The target is bacterial riboflavin synthase.

Target sequence: MFTGLIETVGELVSIEKRGASGSLTVKTSLPLDEVAIGASIAINGACLTVVRKGGGAVTFDISPETIDRTGFKNLKSGSPVNMERAMRLSDRLDGHLVSGHVDCVATVIERREVAGNIVFSFRFPPQYGKYIAAKGSVAIDGISLTVNSAGPDSFSINVIPHTAAKTTLIGKRVGDEVNIETDLLCRYLERLLAGRETGGEGVTLDLLAKTGFL

Starting binder sequence: SREERDLVELHRRMRRMVEEYDDIEELKRAFRRAARELGGPATEEFAEAMVETFDDLEVMREIFRAIREDGYSEEEQVLILRFLAKRYRRLQQ

A model of the two together, with the target as the first chain:
Amino acid sequence: MFTGLIETVGELVSIEKRGASGSLTVKTSLPLDEVAIGASIAINGACLTVVRKGGGAVTFDISPETIDRTGFKNLKSGSPVNMERAMRLSDRLDGHLVSGHVDCVATVIERREVAGNIVFSFRFPPQYGKYIAAKGSVAIDGISLTVNSAGPDSFSINVIPHTAAKTTLIGKRVGDEVNIETDLLCRYLERLLAGRETGGEGVTLDLLAKTGFL
Amino acid sequence: SREERDLVELHRRMRRMVEEYDDIEELKRAFRRAARELGGPATEEFAEAMVETFDDLEVMREIFRAIREDGYSEEEQVLILRFLAKRYRRLQQ
Repeated sequence: MFTGLIETVGELVSIEKRGASGSLTVKTSLPLDEVAIGASIAINGACLTVVRKGGGAVTFDISPETIDRTGFKNLKSGSPVNMERAMRLSDRLDGHLVSGHVDCVATVIERREVAGNIVFSFRFPPQYGKYIAAKGSVAIDGISLTVNSAGPDSFSINVIPHTAAKTTLIGKRVGDEVNIETDLLCRYLERLLAGRETGGEGVTLDLLAKTGFL
Repeated sequence: SREERDLVELHRRMRRMVEEYDDIEELKRAFRRAARELGGPATEEFAEAMVETFDDLEVMREIFRAIREDGYSEEEQVLILRFLAKRYRRLQQ
């Protein structure tokens, strides 16, 4: 589990498929003496397990399925990647809850500067639209961000320069892909409400907003 | 750590209590009592967050069941519940 507060931006060294398995190696400034073999680190919002470390780099096992269904299929050596170490039970509950399970890939369809901020718009598979609402939370390449506006297959964010500069967002352009994780808490609420014969889109998005859930 | 073990133990007790109790106010008192018995500010904060957030016994039963059925570890279940309680306010108001 993660907070969506990026610790550092690493540099992809390699993604290699080895038969039925694969590996991902990232150069990082994380203090490797604090990183245990078997620990979980989110790489662009995907929870991966450390299998080797040394020489300023960390290597993870990654399945070919995970590569193919995420933005990892498009990354090259030298690509920047967002990194966050797994949360401890006693840690502060900043950001929102990020599971490290990528729901889908979205594409940047707009990038523009507005009043010193950067506005991004994304297109995503519409089956996730009920979990993406204005003023709600979304994880984009593992970054916890607030949704500015939302449509059935698109949404926008308004990013302050500090967040952009400290993450991979600074380099994202129209046509680039990003990993998306919808807000896990929204999905649990909908699951609970579905058993109560509720109707309409996203069931009670107005209720969620009124209760501060979003 | 001791704090982390106590949070997991509180979760285990709460999970049993949501199935055993038939009255939400008695359940809330039981949550607070369990947290005091285990001690420490994190367990008391967790129990109070749950008590302040949920007023419906069936909703609370369903959230505990749903999180467990998704196959999260006990530590992950604690984190989900703590975030849920922090973000989710009185749906049944």

All structures and binding changes described here are computational predictions, not experimental observations.

## Isoleucine 80

What is the expected affinity change for the binder's I80→K variant? A large decrease. In helix 5, I80 nestles among the target's M1, L97, L184 and Y188. The lysine variant cannot be placed reliably on the target, so its contacts are unknown, but burying a charge in such oily surroundings is probably costly. The starting design remains the running best.

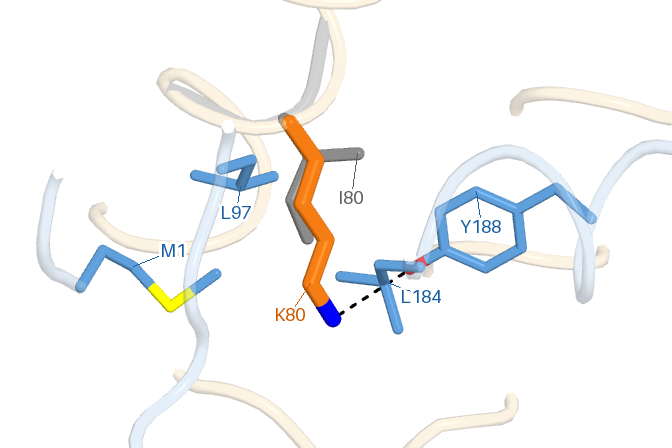
I80→K, with the old side chain gray, the new one orange, and target residues M1, L97, L184 and Y188 blue. Throughout, dashed lines are the polar contacts of just the one model drawn; the text counts only contacts that most of the models share.

## Leucine 79

Would L79→M leave the binder binding any differently from the running best? No, essentially no differently, by prediction. This helix 5 leucine lies against the target's M1, M87 and L89. Methionine keeps those neighbours and also reaches target R88. Either hydrophobic side chain seems to serve, and leucine stays.

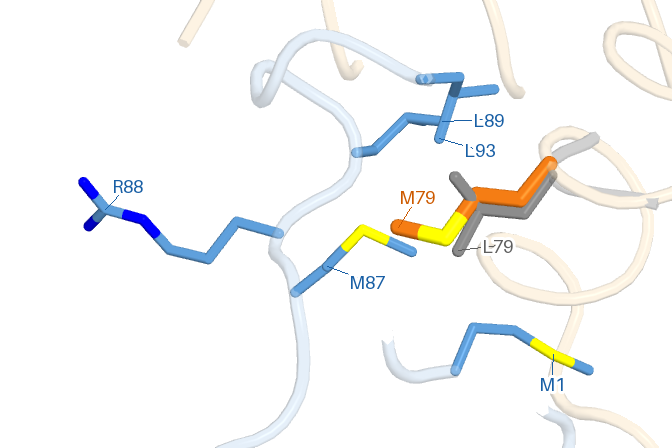
L79→M beside target residues M1, M87, R88 and L89.

## Glutamate 62

Could E62→D give the binder a tighter hold on the target? Yes, a much tighter predicted hold. In helix 4, E62 only grazes the target's L192 and R196, whereas aspartate, one carbon shorter, rests against target R191 and forms a salt bridge with it.

Elsewhere, the binder's F54 meets target L192, its D55 pairs with target R196, and its V59 touches target G195, while its D70 loses packing against target Y188. The gain may therefore reflect both a better-placed charge and a resettled interface. E62→D is carried forward.

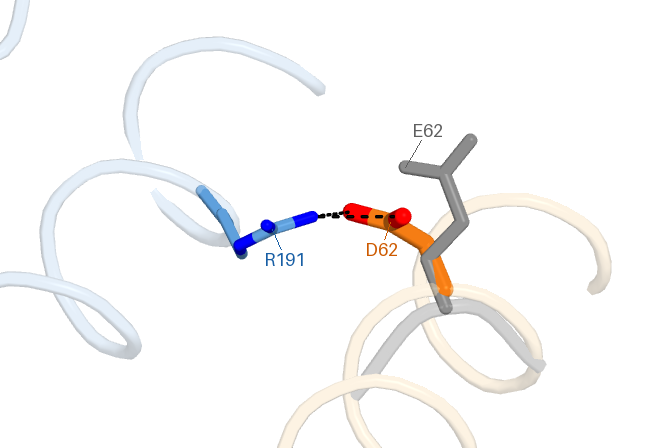
E62→D near target R191, with the old binder laid onto the new pose.

## Tyrosine 72

What affinity change is expected from Y72→R? None to speak of. This loop tyrosine touches the target's M1 and hydrogen-bonds to its R187. Arginine keeps the M1 contact but trades the bond for a positive charge near R187. That looks unfavorable, and the contacts do not explain why it is tolerated. Tyrosine stays.

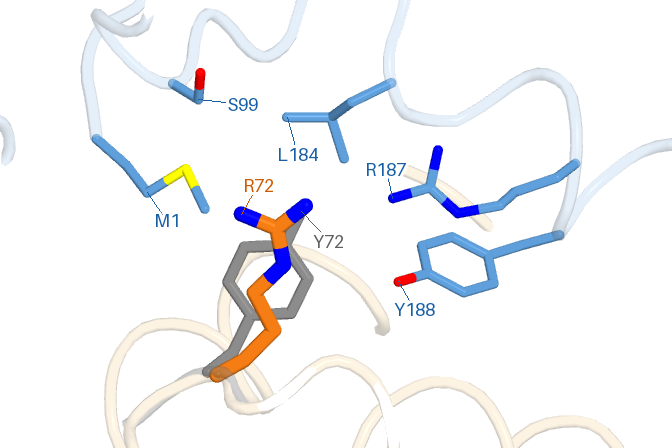
Y72→R among target residues M1, S99 and R187.

## Lysine 86

Would the K86→R variant bind any differently from the running best? No, its computed binding is about the same. From helix 5, both side chains hydrogen-bond to the backbone of target L93, and arginine also leans against that residue. Either long, basic donor appears adequate, so lysine is retained.

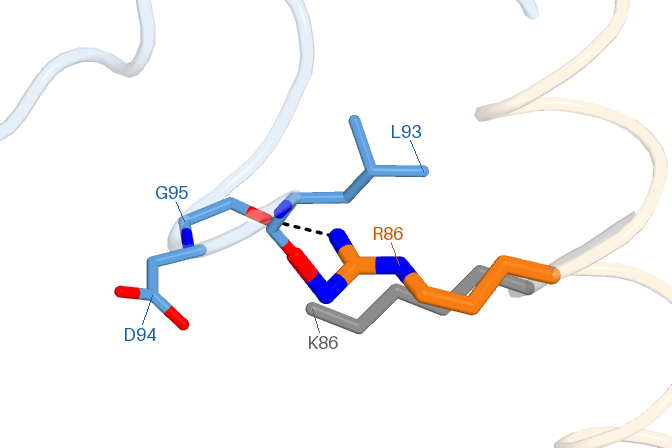
K86→R beside target residues L93, D94 and G95.

## Glutamate 76

Could E76→L tighten the binder's hold? No, the modelled hold is looser. Glutamate and leucine both contact target M1 from helix 5, so the contacts offer no clear reason. The position may be exposed enough to water to prefer a charged group. Glutamate stays.

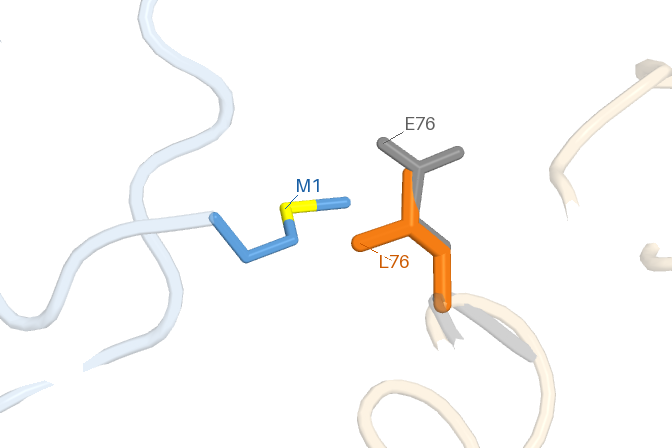
E76→L next to target M1.

## Phenylalanine 83

What is the expected affinity change for the F83→E variant? An increase. The helix 5 phenylalanine sits against the target's M87, L93, H96 and L97, while glutamate contacts its L93, L97 and L185.

The binder's E4 gains hydrogen bonds to target S90, and its E76 to the backbone of target M1. Meanwhile, binder E75, I80 and R82 lose their packing against target L89, L97 and L93, respectively. An acid among leucines is hard to justify locally, so the benefit may come from these wider adjustments. F83→E joins E62→D in the running best.

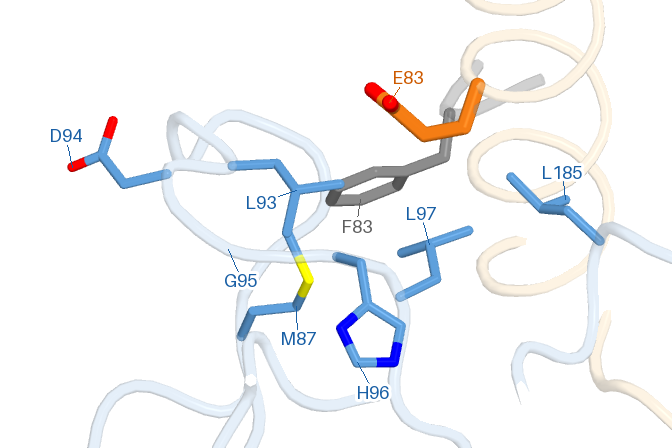
F83→E among target residues M87, L93, H96, L97 and L185.

## Tyrosine 88

Would Y88→W change how strongly the running best binds? No, hardly at all in the prediction. Both rings reach from helix 5 to the target's L192, L193 and R196. Hydrogen bonds to R196 from the tyrosine and from the binder's T53 backbone disappear, while binder E75 regains target L89. The larger ring brings no evident advantage and is not kept.

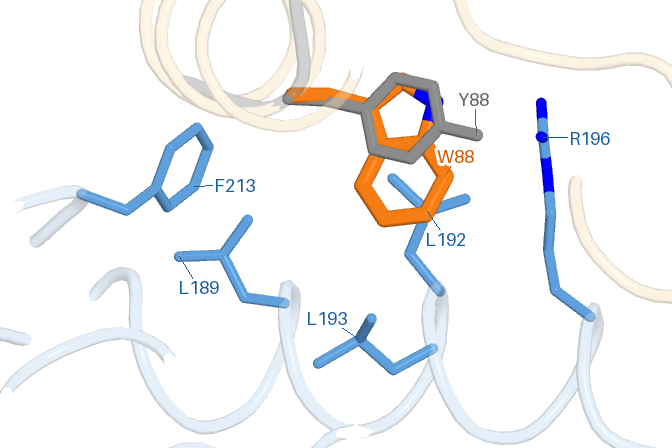
Y88→W beside target residues L192, L193 and R196.

## Isoleucine 63

Could I63→V give the binder a firmer grip? No, the predicted grip stays similar. Valine preserves this helix 4 position's contacts with the target's R191 and L192, and binder D62 adds packing against R191. A smaller branched side chain apparently covers the patch well enough. The running best keeps isoleucine.

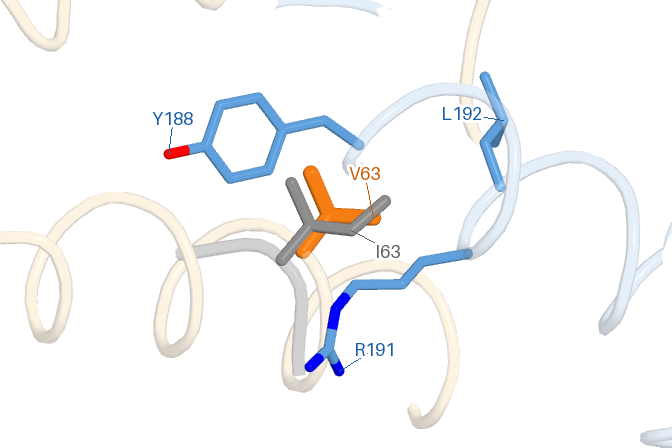
I63→V near target residues Y188, R191 and L192.

## Tyrosine 72 again

What should we expect of affinity with Y72→F? No real change. Removing the hydroxyl removes the loop's hydrogen bond to target R187, while the ring still touches target M1 and now S99 too. Together with the arginine variant, this suggests that the bond contributes little. Tyrosine is retained.

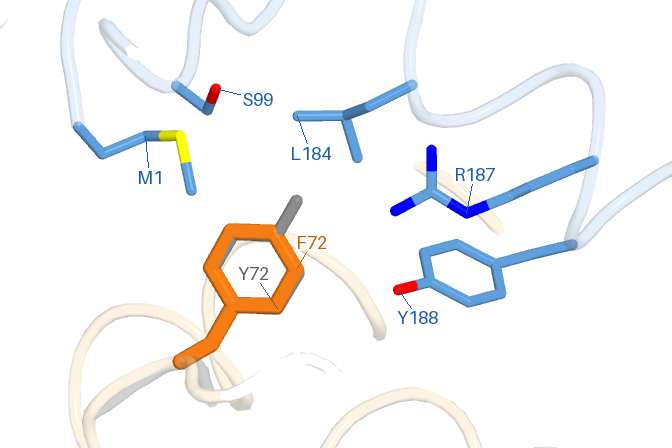
Y72→F among target residues M1, S99 and R187.

## Arginine 87

Would R87→L leave the binder binding any differently from the running best? Yes, it is predicted to bind more weakly. This helix 5 arginine forms a salt bridge with target D183 and lies along target L185 and L189. Leucine keeps the hydrophobic contacts and adds target F213, but cannot pair with the acid.

Binder Y72 and E75 also pick up target S99 and L89, respectively, and binder L79 loses target L97. The missing salt bridge is the likeliest cause, and arginine stays.

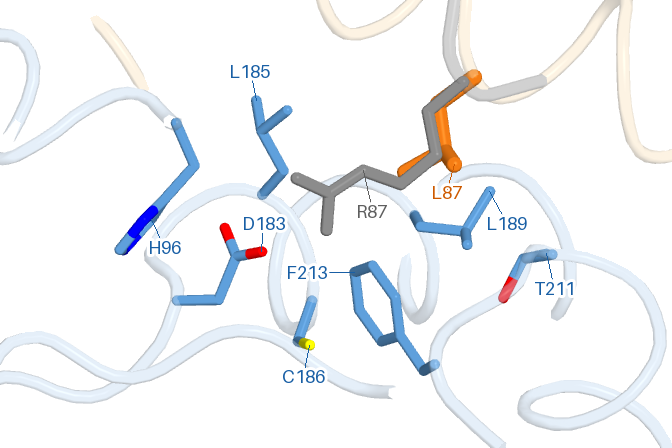
R87→L near target residues D183, L185, L189 and F213.

## Leucine 91

Could L91→F strengthen the hold on the target? No, the computed hold is much the same. Near the end of helix 5, leucine touches target F213, and phenylalanine reaches target L193 as well. Extra hydrophobic bulk seems to buy little here, so the running best is unchanged.

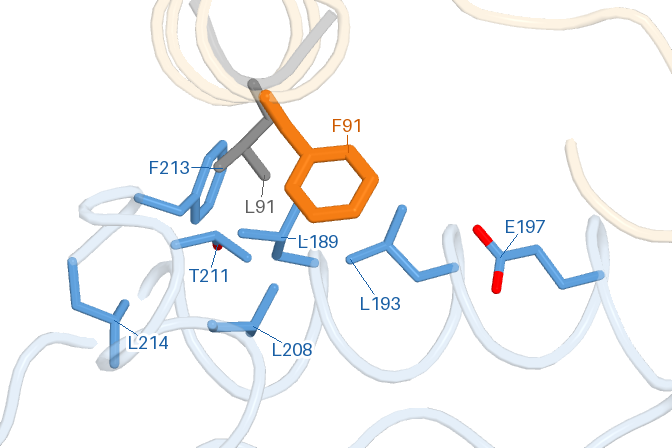
L91→F beside target residues L193 and F213.

## Glutamate 83

What is the expected affinity change for the E83→L variant? A large decrease. Leucine meets the same target residues as glutamate, L93, L97 and L185. However, binder E76 loses its hydrogen bond to the backbone of target M1, and binder L79 loses touch with target L97.

Glutamate has now outranked both phenylalanine and leucine, suggesting that its charge or polarity matters in a way the immediate contacts do not reveal. It stays.

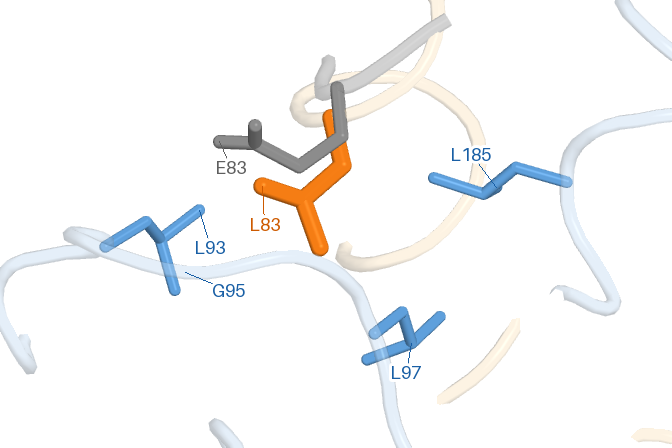
E83→L among target residues L93, L97 and L185.

## Aspartate 62

Would the D62→I variant bind any differently from the running best? Yes, far more weakly, as modelled. Isoleucine gives up the salt bridge to target R191 and finds no lasting contact in its place. Binder Y72 also loses its bond to target R187, and binder R87 its contact with target L185. Since glutamate also ranks far lower here, both charge and reach seem to matter. Aspartate is kept.

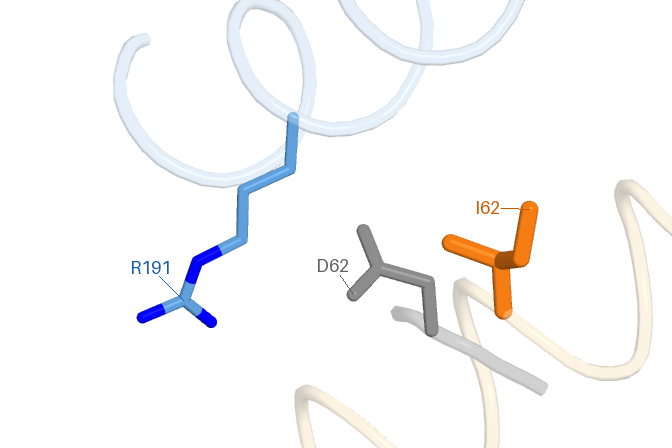
D62→I near target R191.

## Leucine 91 again

Could L91→I give the binder a tighter hold? No, the predicted hold stays similar. Isoleucine keeps target F213 and adds target L189 and L208. Binder E75 gains target L89, while binder E4 loses its bond to the backbone of target S90. Once more, broader contact at this helix end brings no clear benefit, and leucine stays.

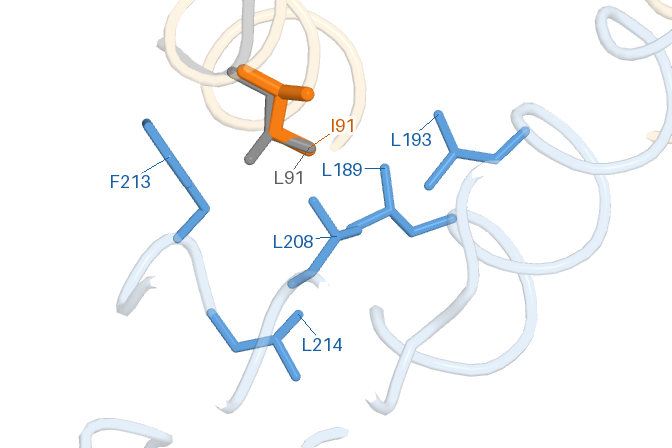
L91→I among target residues L189, L208 and F213.

## Aspartate 70

What affinity change is expected from D70→L? A steep decrease. This helix 4 aspartate makes a salt bridge with target R187 and a hydrogen bond with target Y188. Leucine's side chain can do neither, and instead rests against target Y188 and R191.

The binder's T53, F54 and D55 also lose interactions with target L192 or R196. New ones, from binder D62 to target R196, the binder's I63 backbone to target Y188, and binder Y88 to target L207, apparently cannot compensate. Aspartate may help set the binder's seating, and it is retained.

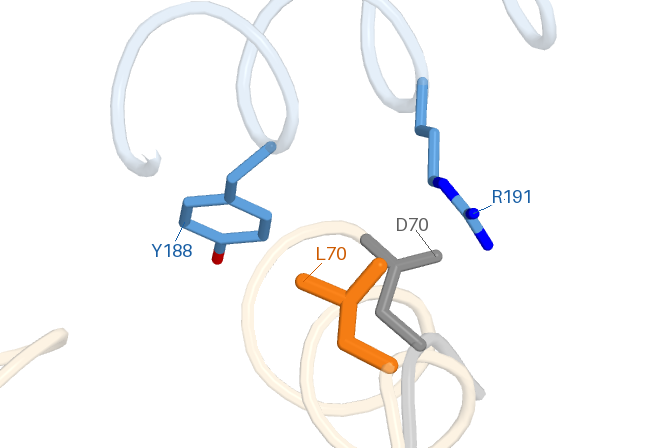
D70→L near target Y188 and R191, with the old binder laid onto the new pose.

## Valine 59

Would V59→N alter binding relative to the running best? No, predicted binding is essentially unchanged. In helix 4, valine touches the target's L192 and G195. Asparagine does too, and adds a hydrogen bond to the L192 backbone, which may only repay the cost of taking its amide out of water. Valine stays.

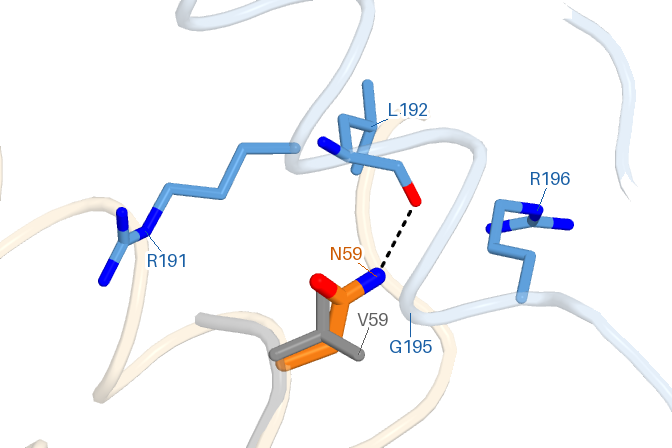
V59→N beside target residues L192 and G195.

## Tyrosine 88 again

Could Y88→A tighten the binder's grip? No, the modelled grip stays similar. Tyrosine lies across the target's L192, L193 and R196 and hydrogen-bonds to R196, whereas alanine merely brushes L192 and R196. Binder D55 loses its salt bridge to R196, and binder D62 gains packing against target R191. With both tryptophan and alanine tolerated, the ring seems less important than its contacts suggest. The substitution is not carried forward.

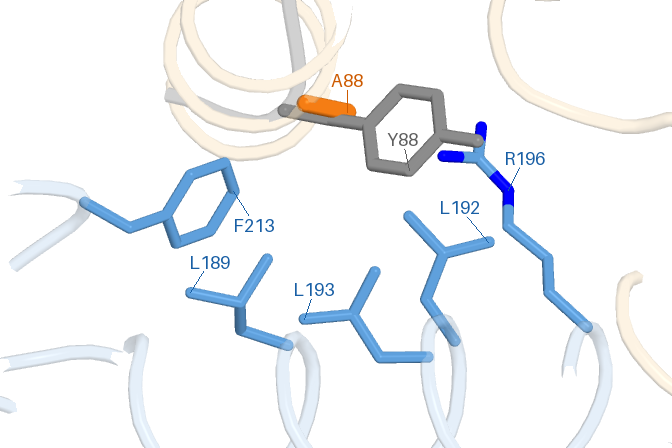
Y88→A beside target residues L192, L193 and R196.

## What the target wants

The best design overall is E62→D/F83→E, predicted to bind far more strongly than the starting design.

Final binder sequence: SREERDLVELHRRMRRMVEEYDDIEELKRAFRRAARELGGPATEEFAEAMVETFDDLEVMRDIFRAIREDGYSEEEQVLILRELAKRYRRLQQ

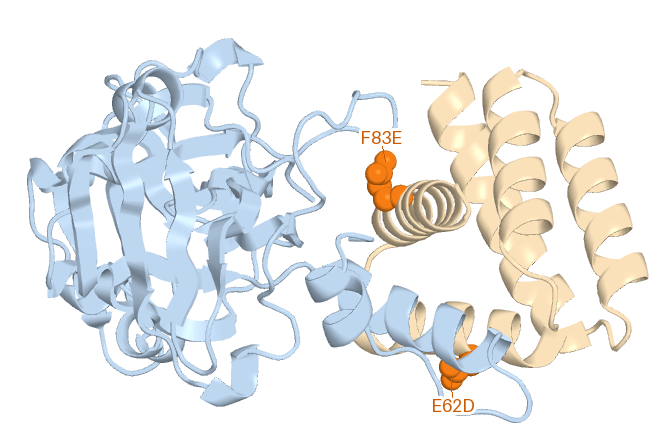
The whole final complex, with the target pale blue, the binder pale orange, and the side chains changed by E62→D/F83→E as orange spheres.

The predictions favor a binder whose helices 4 and 5 combine hydrophobic packing with well-placed charges. Binder position 80 appears to need a nonpolar side chain against the target's M1, L184 and Y188, while neighbouring position 79 accepts leucine or methionine. Around them, the favored residues are aspartate at 62 for target R191, aspartate at 70 for target R187 and Y188, and arginine at 87 for target D183. Glutamate is preferred at binder positions 76 and 83, although the contacts do not fully explain why.

Binder positions 59, 63, 72, 86, 88 and 91 tolerate the substitutions tried, and added contacts there bring no clear predicted gain. What the predictions discourage is lysine at 80, the longer acid at 62, and trading the charges at 62, 70, 76, 83 or 87 for the hydrophobic side chains tried, even where the neighbouring target surface looks oily.